The target is the FAD assembly factor SdhE from an unclassified Devosia.

Target sequence: MALQKDAGEDSAMRLRRLRYRAWHRGTKEMDLLLGPYADARLAAMDGAELDRFEILLEELDTDLLAWLMGQEPAPQDADHDLLADLLRFRTAK

Starting minibinder, the first parent sequence: SELERILEELSPDFALMGYDIFERAKRRGGDLEFARKSFEKLMKYAKEKGDEKSAELLNELYKYFAKNGFSDEIHKEILRVLKRKMAAQ

Computed backbone of the complex, before any changes:
Amino acid sequence: MALQKDAGEDSAMRLRRLRYRAWHRGTKEMDLLLGPYADARLAAMDGAELDRFEILLEELDTDLLAWLMGQEPAPQDADHDLLADLLRFRTAK
Amino acid sequence: SELERILEELSPDFALMGYDIFERAKRRGGDLEFARKSFEKLMKYAKEKGDEKSAELLNELYKYFAKNGFSDEIHKEILRVLKRKMAAQ
Repeated sequence: MALQKDAGEDSAMRLRRLRYRAWHRGTKEMDLLLGPYADARLAAMDGAELDRFEILLEELDTDLLAWLMGQEPAPQDADHDLLADLLRFRTAK
Repeated sequence: SELERILEELSPDFALMGYDIFERAKRRGGDLEFARKSFEKLMKYAKEKGDEKSAELLNELYKYFAKNGFSDEIHKEILRVLKRKMAAQ
């Protein structure tokens, strides 16, 4: 574990990987939400915050969009603080 | 090595996305079907951009993982190559 930290994915590599995933969701709506959000937020995130964002990126676009548009409530175990920040970012545009 | 050659020939972004798929498949217990579907999607993206060379390299990378698995040794080799590629920017 500790040795893999030194030889593992560095911060710049992780940010580039997550930024690419955010921009390439496959729908214009999600690309134009998650991509700019990642560009604006990821560099200031610590490791725990990046973990939370990476988990969010595992969600299906249809689920995320339904939650963000208020069509379905997000599950109780979802990252509601992160979803709220995403909504604030979307509406500030 | 065959792995190093493939990763070096890929663009930094495609090599990094190949690593993303590898790491996620490894965390899923070596889920080869997840890897196959994920590489197929990435290859489709490359083809849509007219980059048939990258699509072929991505297929070679998938086949390498299908043959050799998702071991810690491969994980470290990928990261070693990627660190070198990213540092060259």

Every structure and outcome here is a computational prediction; nothing has been measured.

## Trial 1: Y19D

Q: After the mutation Y19D, how well does this binder bind?

A: Probably far less well than before. Y19, on binder helix 2, rests against the target's E9 and R17, and with aspartate there the model finds no reliable binding arrangement. The likely costs are a lost ring and a negative charge near E9. The parent sequence stays.

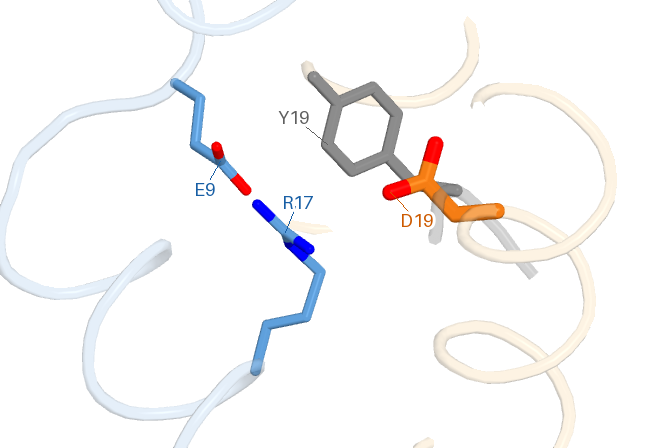
Y19D beside target E9 and R17, with the old side chain gray, the new one orange and target residues blue. Here and below, any dashes link polar atoms that lie close in one sampled model; the text counts only contacts that most of the models share.

## Trial 2: Y19F

Q: Is Y19F harmful or helpful?

A: Neither, apparently: predicted binding is about the same. Phenylalanine meets target E9 and R17 as tyrosine does. Together with Y19D, this suggests that the ring matters more than its hydroxyl. The parent sequence keeps Y19.

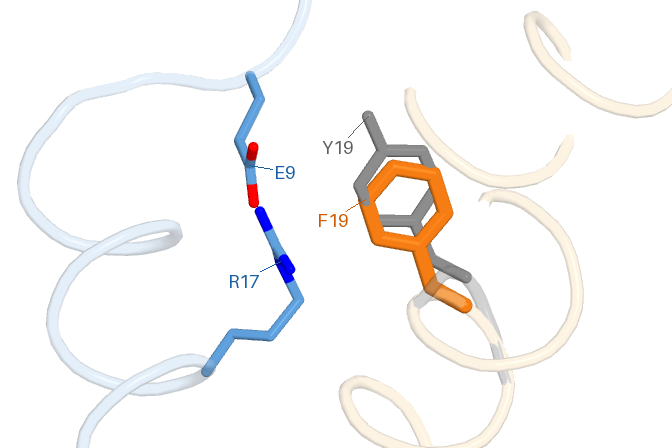
Y19F with target E9 and R17.

## Trial 3: L16D

Q: Does L16D weaken binding?

A: Yes, it is predicted to, severely. L16, also on helix 2, nestles among target M13, R16 and R17, whereas the variant cannot be placed with confidence. Aspartate might seem suited to two arginines, but leucine probably works by covering their hydrocarbon stems and the methionine. L16 stays.

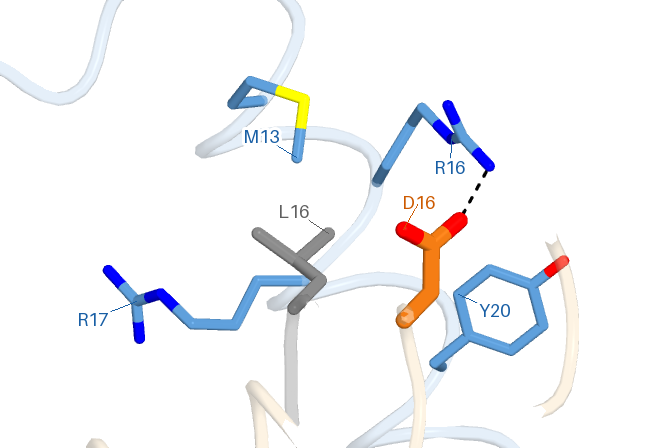
L16D with target M13, R16, R17 and Y20.

## Trial 4: R24S

Q: Should we expect R24S to leave binding intact, or change it?

A: Expect a change, much for the worse. R24 on helix 2 forms a salt bridge with target E58 and lies against target R21 despite their like charges. Serine yields no convincing complex, presumably because a short, neutral side chain supplies neither interaction. R24 stays.

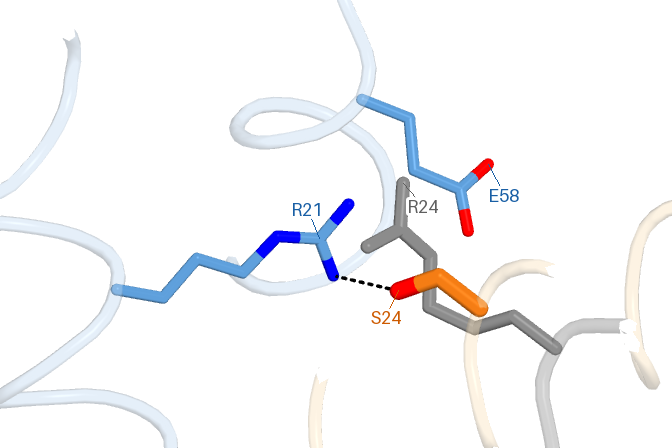
R24S with target R21 and E58.

## Trial 5: L42Y

Q: In the computational model, does L42Y tighten or loosen the complex?

A: It tightens the modelled complex greatly. L42, on binder helix 3, only grazes target Y20, while tyrosine settles against it. Binder K41 also gains a hydrogen bond to the backbone of target H24. The larger aromatic side chain seems to fill space that leucine leaves open. L42Y joins the parent sequence.

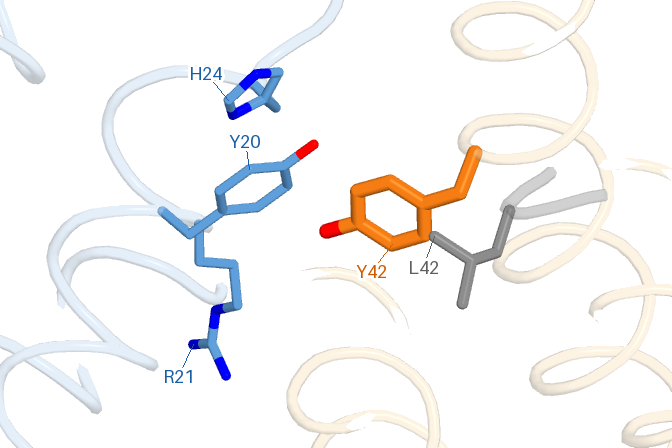
L42Y with target Y20, R21 and H24.

## Trial 6: M17I

Q: Does M17I reduce binding to the target?

A: Yes, it reduces predicted binding. M17 on helix 2 spans target R17, Y20 and R21, but isoleucine reaches only Y20. A shorter, branched side chain probably cannot follow the arginine stems as flexible methionine does. M17 stays.

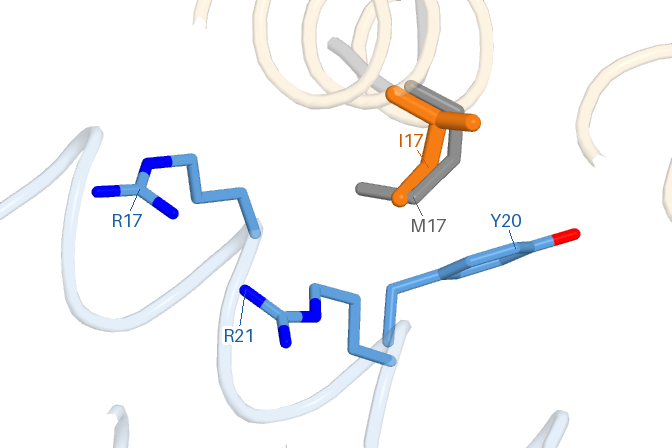
M17I with target R17, Y20 and R21.

## Trial 7: D20F

Q: After D20F, how well does this binder bind?

A: Probably far less well than before. D20 on helix 2 sits against target R17 and R21 and forms salt bridges with both, although target E54 is close. With phenylalanine, no dependable complex emerges. The arginines lose a countercharge, and the ring may also crowd them. D20 stays.

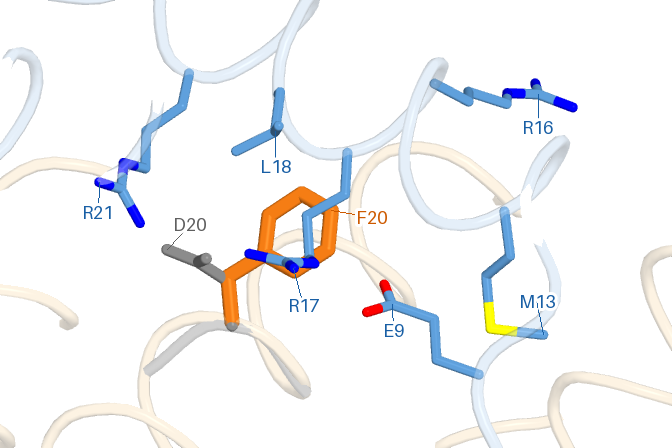
D20F overlaid on the parent's pose, with target residues including R17 and R21.

## Trial 8: L16D

Q: With Y42 now in the parent sequence, is L16D harmful or helpful?

A: Very harmful, according to the prediction. Leucine still touches target M13, R16 and R17, and aspartate again leaves the binder's placement uncertain. The gain on helix 3 apparently cannot offset losing this nonpolar contact, so L16 remains.

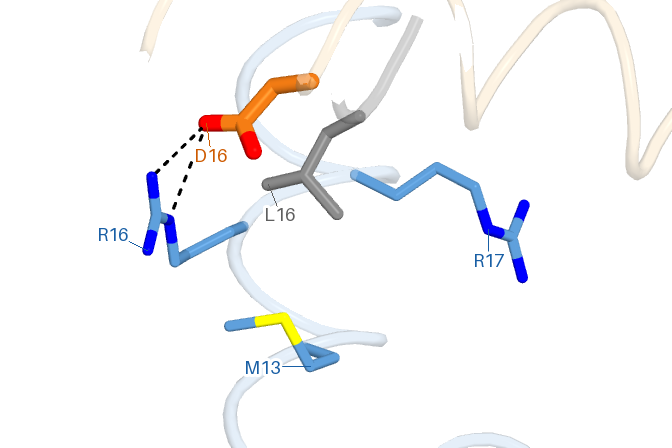
L16D with target M13, R16 and R17.

## Trial 9: P12L

Q: Does P12L weaken binding?

A: No, it strengthens predicted binding. P12, early in helix 2, scarcely reaches target R16. Leucine lies against that arginine, and binder M86 gains contact with target A12. The longer nonpolar side chain plausibly covers more of the arginine's stem. P12L is carried forward alongside L42Y.

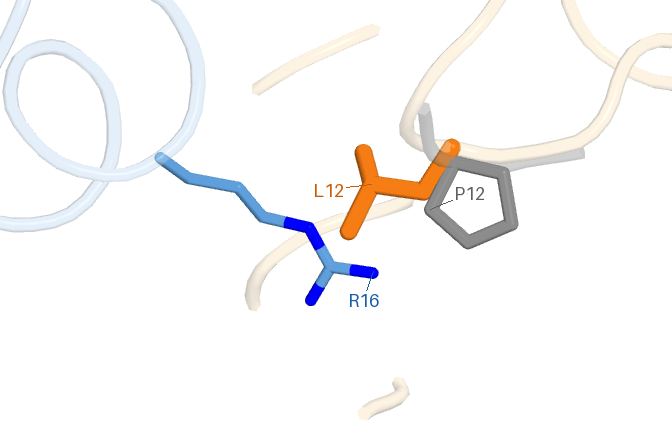
P12L with target R16.

## Trial 10: E60K

Q: Should we expect E60K to leave binding intact, or change it?

A: Expect it to stay essentially intact. Position 60 is on binder helix 4, where neither glutamate nor lysine makes lasting contact with the target. That probably explains why even a charge reversal matters so little. The parent sequence keeps E60.

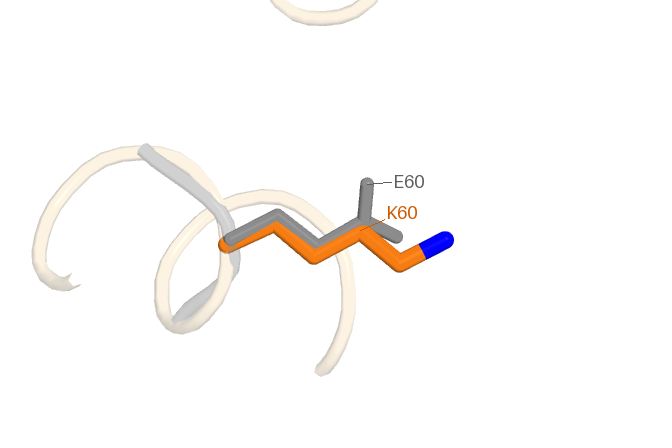
E60K, with no target residue near enough to draw.

## Trial 11: Y42E

Q: In the computational model, does Y42E tighten or loosen the complex?

A: It loosens the modelled complex. Glutamate trades the ring's packing against target Y20 for a hydrogen bond to it. Binder K41 shifts its hydrogen bond from the backbone of target H24 to that of R25, and binder M17 loses touch with target R17. Since leucine also fares worse than tyrosine, this site seems to reward broad aromatic contact. Y42 stays.

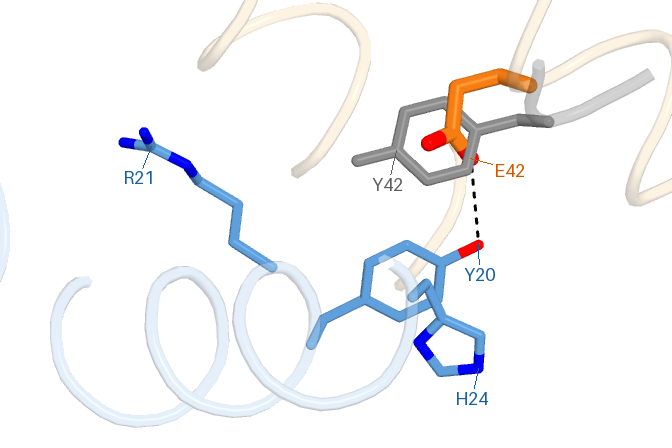
Y42E with target Y20, R21 and H24.

## Trial 12: D13E

Q: Does D13E reduce binding to the target?

A: Yes, computed binding falls. At this helix 2 position, both acids form a salt bridge with target R16 and touch target Y20, so the contacts do not explain the difference. Glutamate's extra length may simply fit less comfortably. D13 stays.

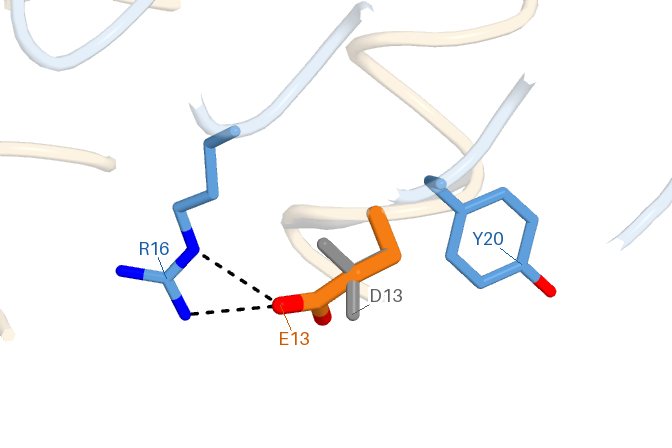
D13E with target R16 and Y20.

## Trial 13: F14L

Q: After F14L, how well does this binder bind?

A: Probably better than before. F14 on helix 2 only brushes target Y20, whereas the smaller leucine fits against it. Binder Y45 gains a hydrogen bond to the backbone of target R25, and binder E23 no longer lies near the like charge of target E54. Leucine may let the helices seat more comfortably. F14L enters the parent sequence.

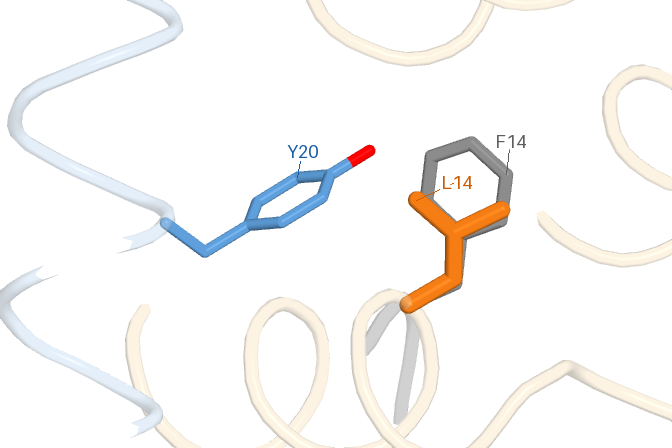
F14L with target Y20.

## Trial 14: D20N

Q: Is D20N harmful or helpful?

A: Very harmful, the model suggests. Asparagine is about the size of aspartate but cannot form its salt bridges to target R17 and R21, and the variant has no trustworthy bound position. With both a bulky and a similarly sized neutral replacement faring badly, charge looks like the essential feature. D20 remains.

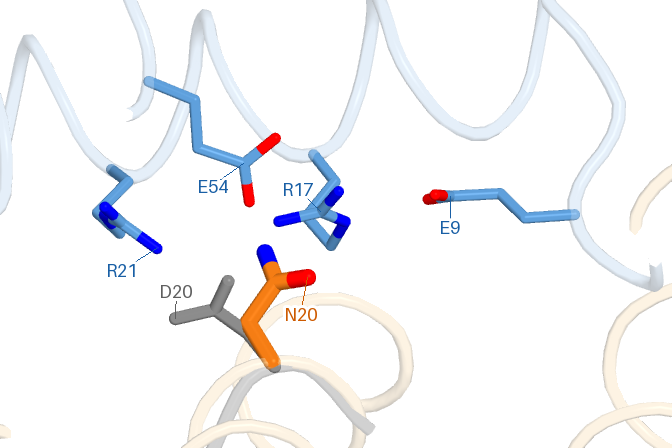
D20N overlaid on the parent's pose, with target E9, R17, R21 and E54.

## Trial 15: R28N

Q: Does R28N weaken binding?

A: No, predicted binding looks unaffected. R28 on helix 2 has only marginal contact with target E58, and asparagine makes no persistent contact. Binder R27 picks up a salt bridge to E58, which may cover any small loss. The parent sequence keeps R28.

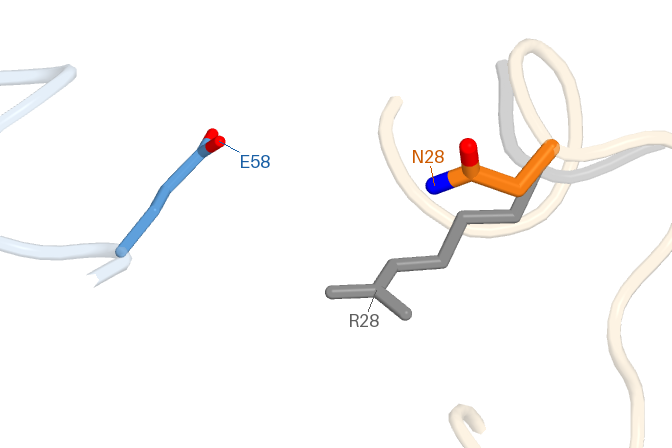
R28N with target E58.

## Trial 16: Q89D

Q: Should we expect Q89D to leave binding intact, or change it?

A: Expect it to stay about as it is. Q89, in the binder's terminal loop, hardly meets target R16, while aspartate forms a salt bridge with it. An ion pair at a presumably mobile chain end may add little, especially as binder D13 already pairs with that arginine. Q89 stays.

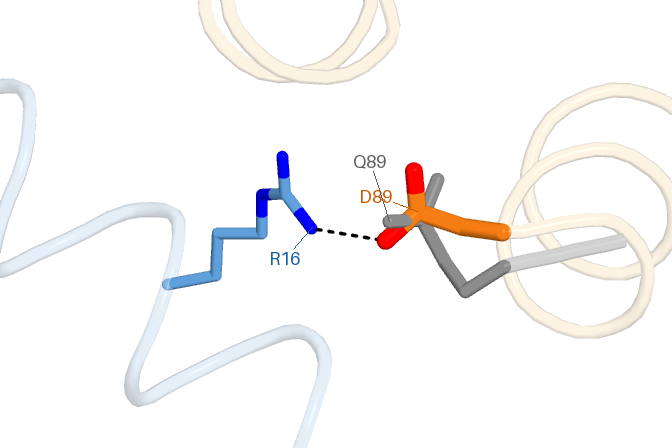
Q89D with target R16.

## What the target wants

The best design of the series is P12L+F14L+L42Y, with a confidently modelled interface and far better predicted binding than the start.

Final sequence: SELERILEELSLDLALMGYDIFERAKRRGGDLEFARKSFEKYMKYAKEKGDEKSAELLNELYKYFAKNGFSDEIHKEILRVLKRKMAAQ

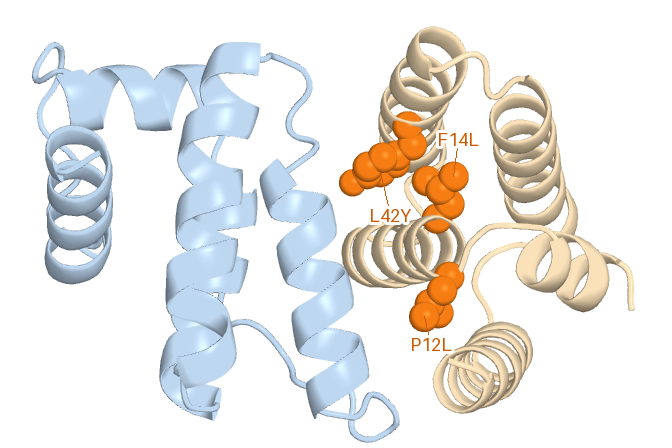
The final complex, with the target pale blue, the binder pale orange and side chains that differ from the start as orange spheres.

The predictions favor a binder whose helix 2 meets the target's arginine-rich helix with both charge and nonpolar surface. The preferred charges are aspartate at binder position 20 for target R17 and R21, aspartate over glutamate at 13 for target R16, and arginine at 24 for target E58. Around them, the models favor leucine at 12 and 16, methionine at 17, and either tyrosine or phenylalanine at 19.

Target Y20 is the other focus, best served by leucine at binder position 14 and tyrosine at 42. In the final model, binder K41 and Y45 also hold the target loop from H24 to G26, and binder L82 and M86 on helix 5 cover target M13, though no mutation tests these four positions.

The predictions argue against acids at binder positions 16, 19 and 42, neutral residues at 20, and shorter side chains at 17 or 24. They are largely indifferent to the mutations tried at 28, 60 and 89, even when a new salt bridge appears.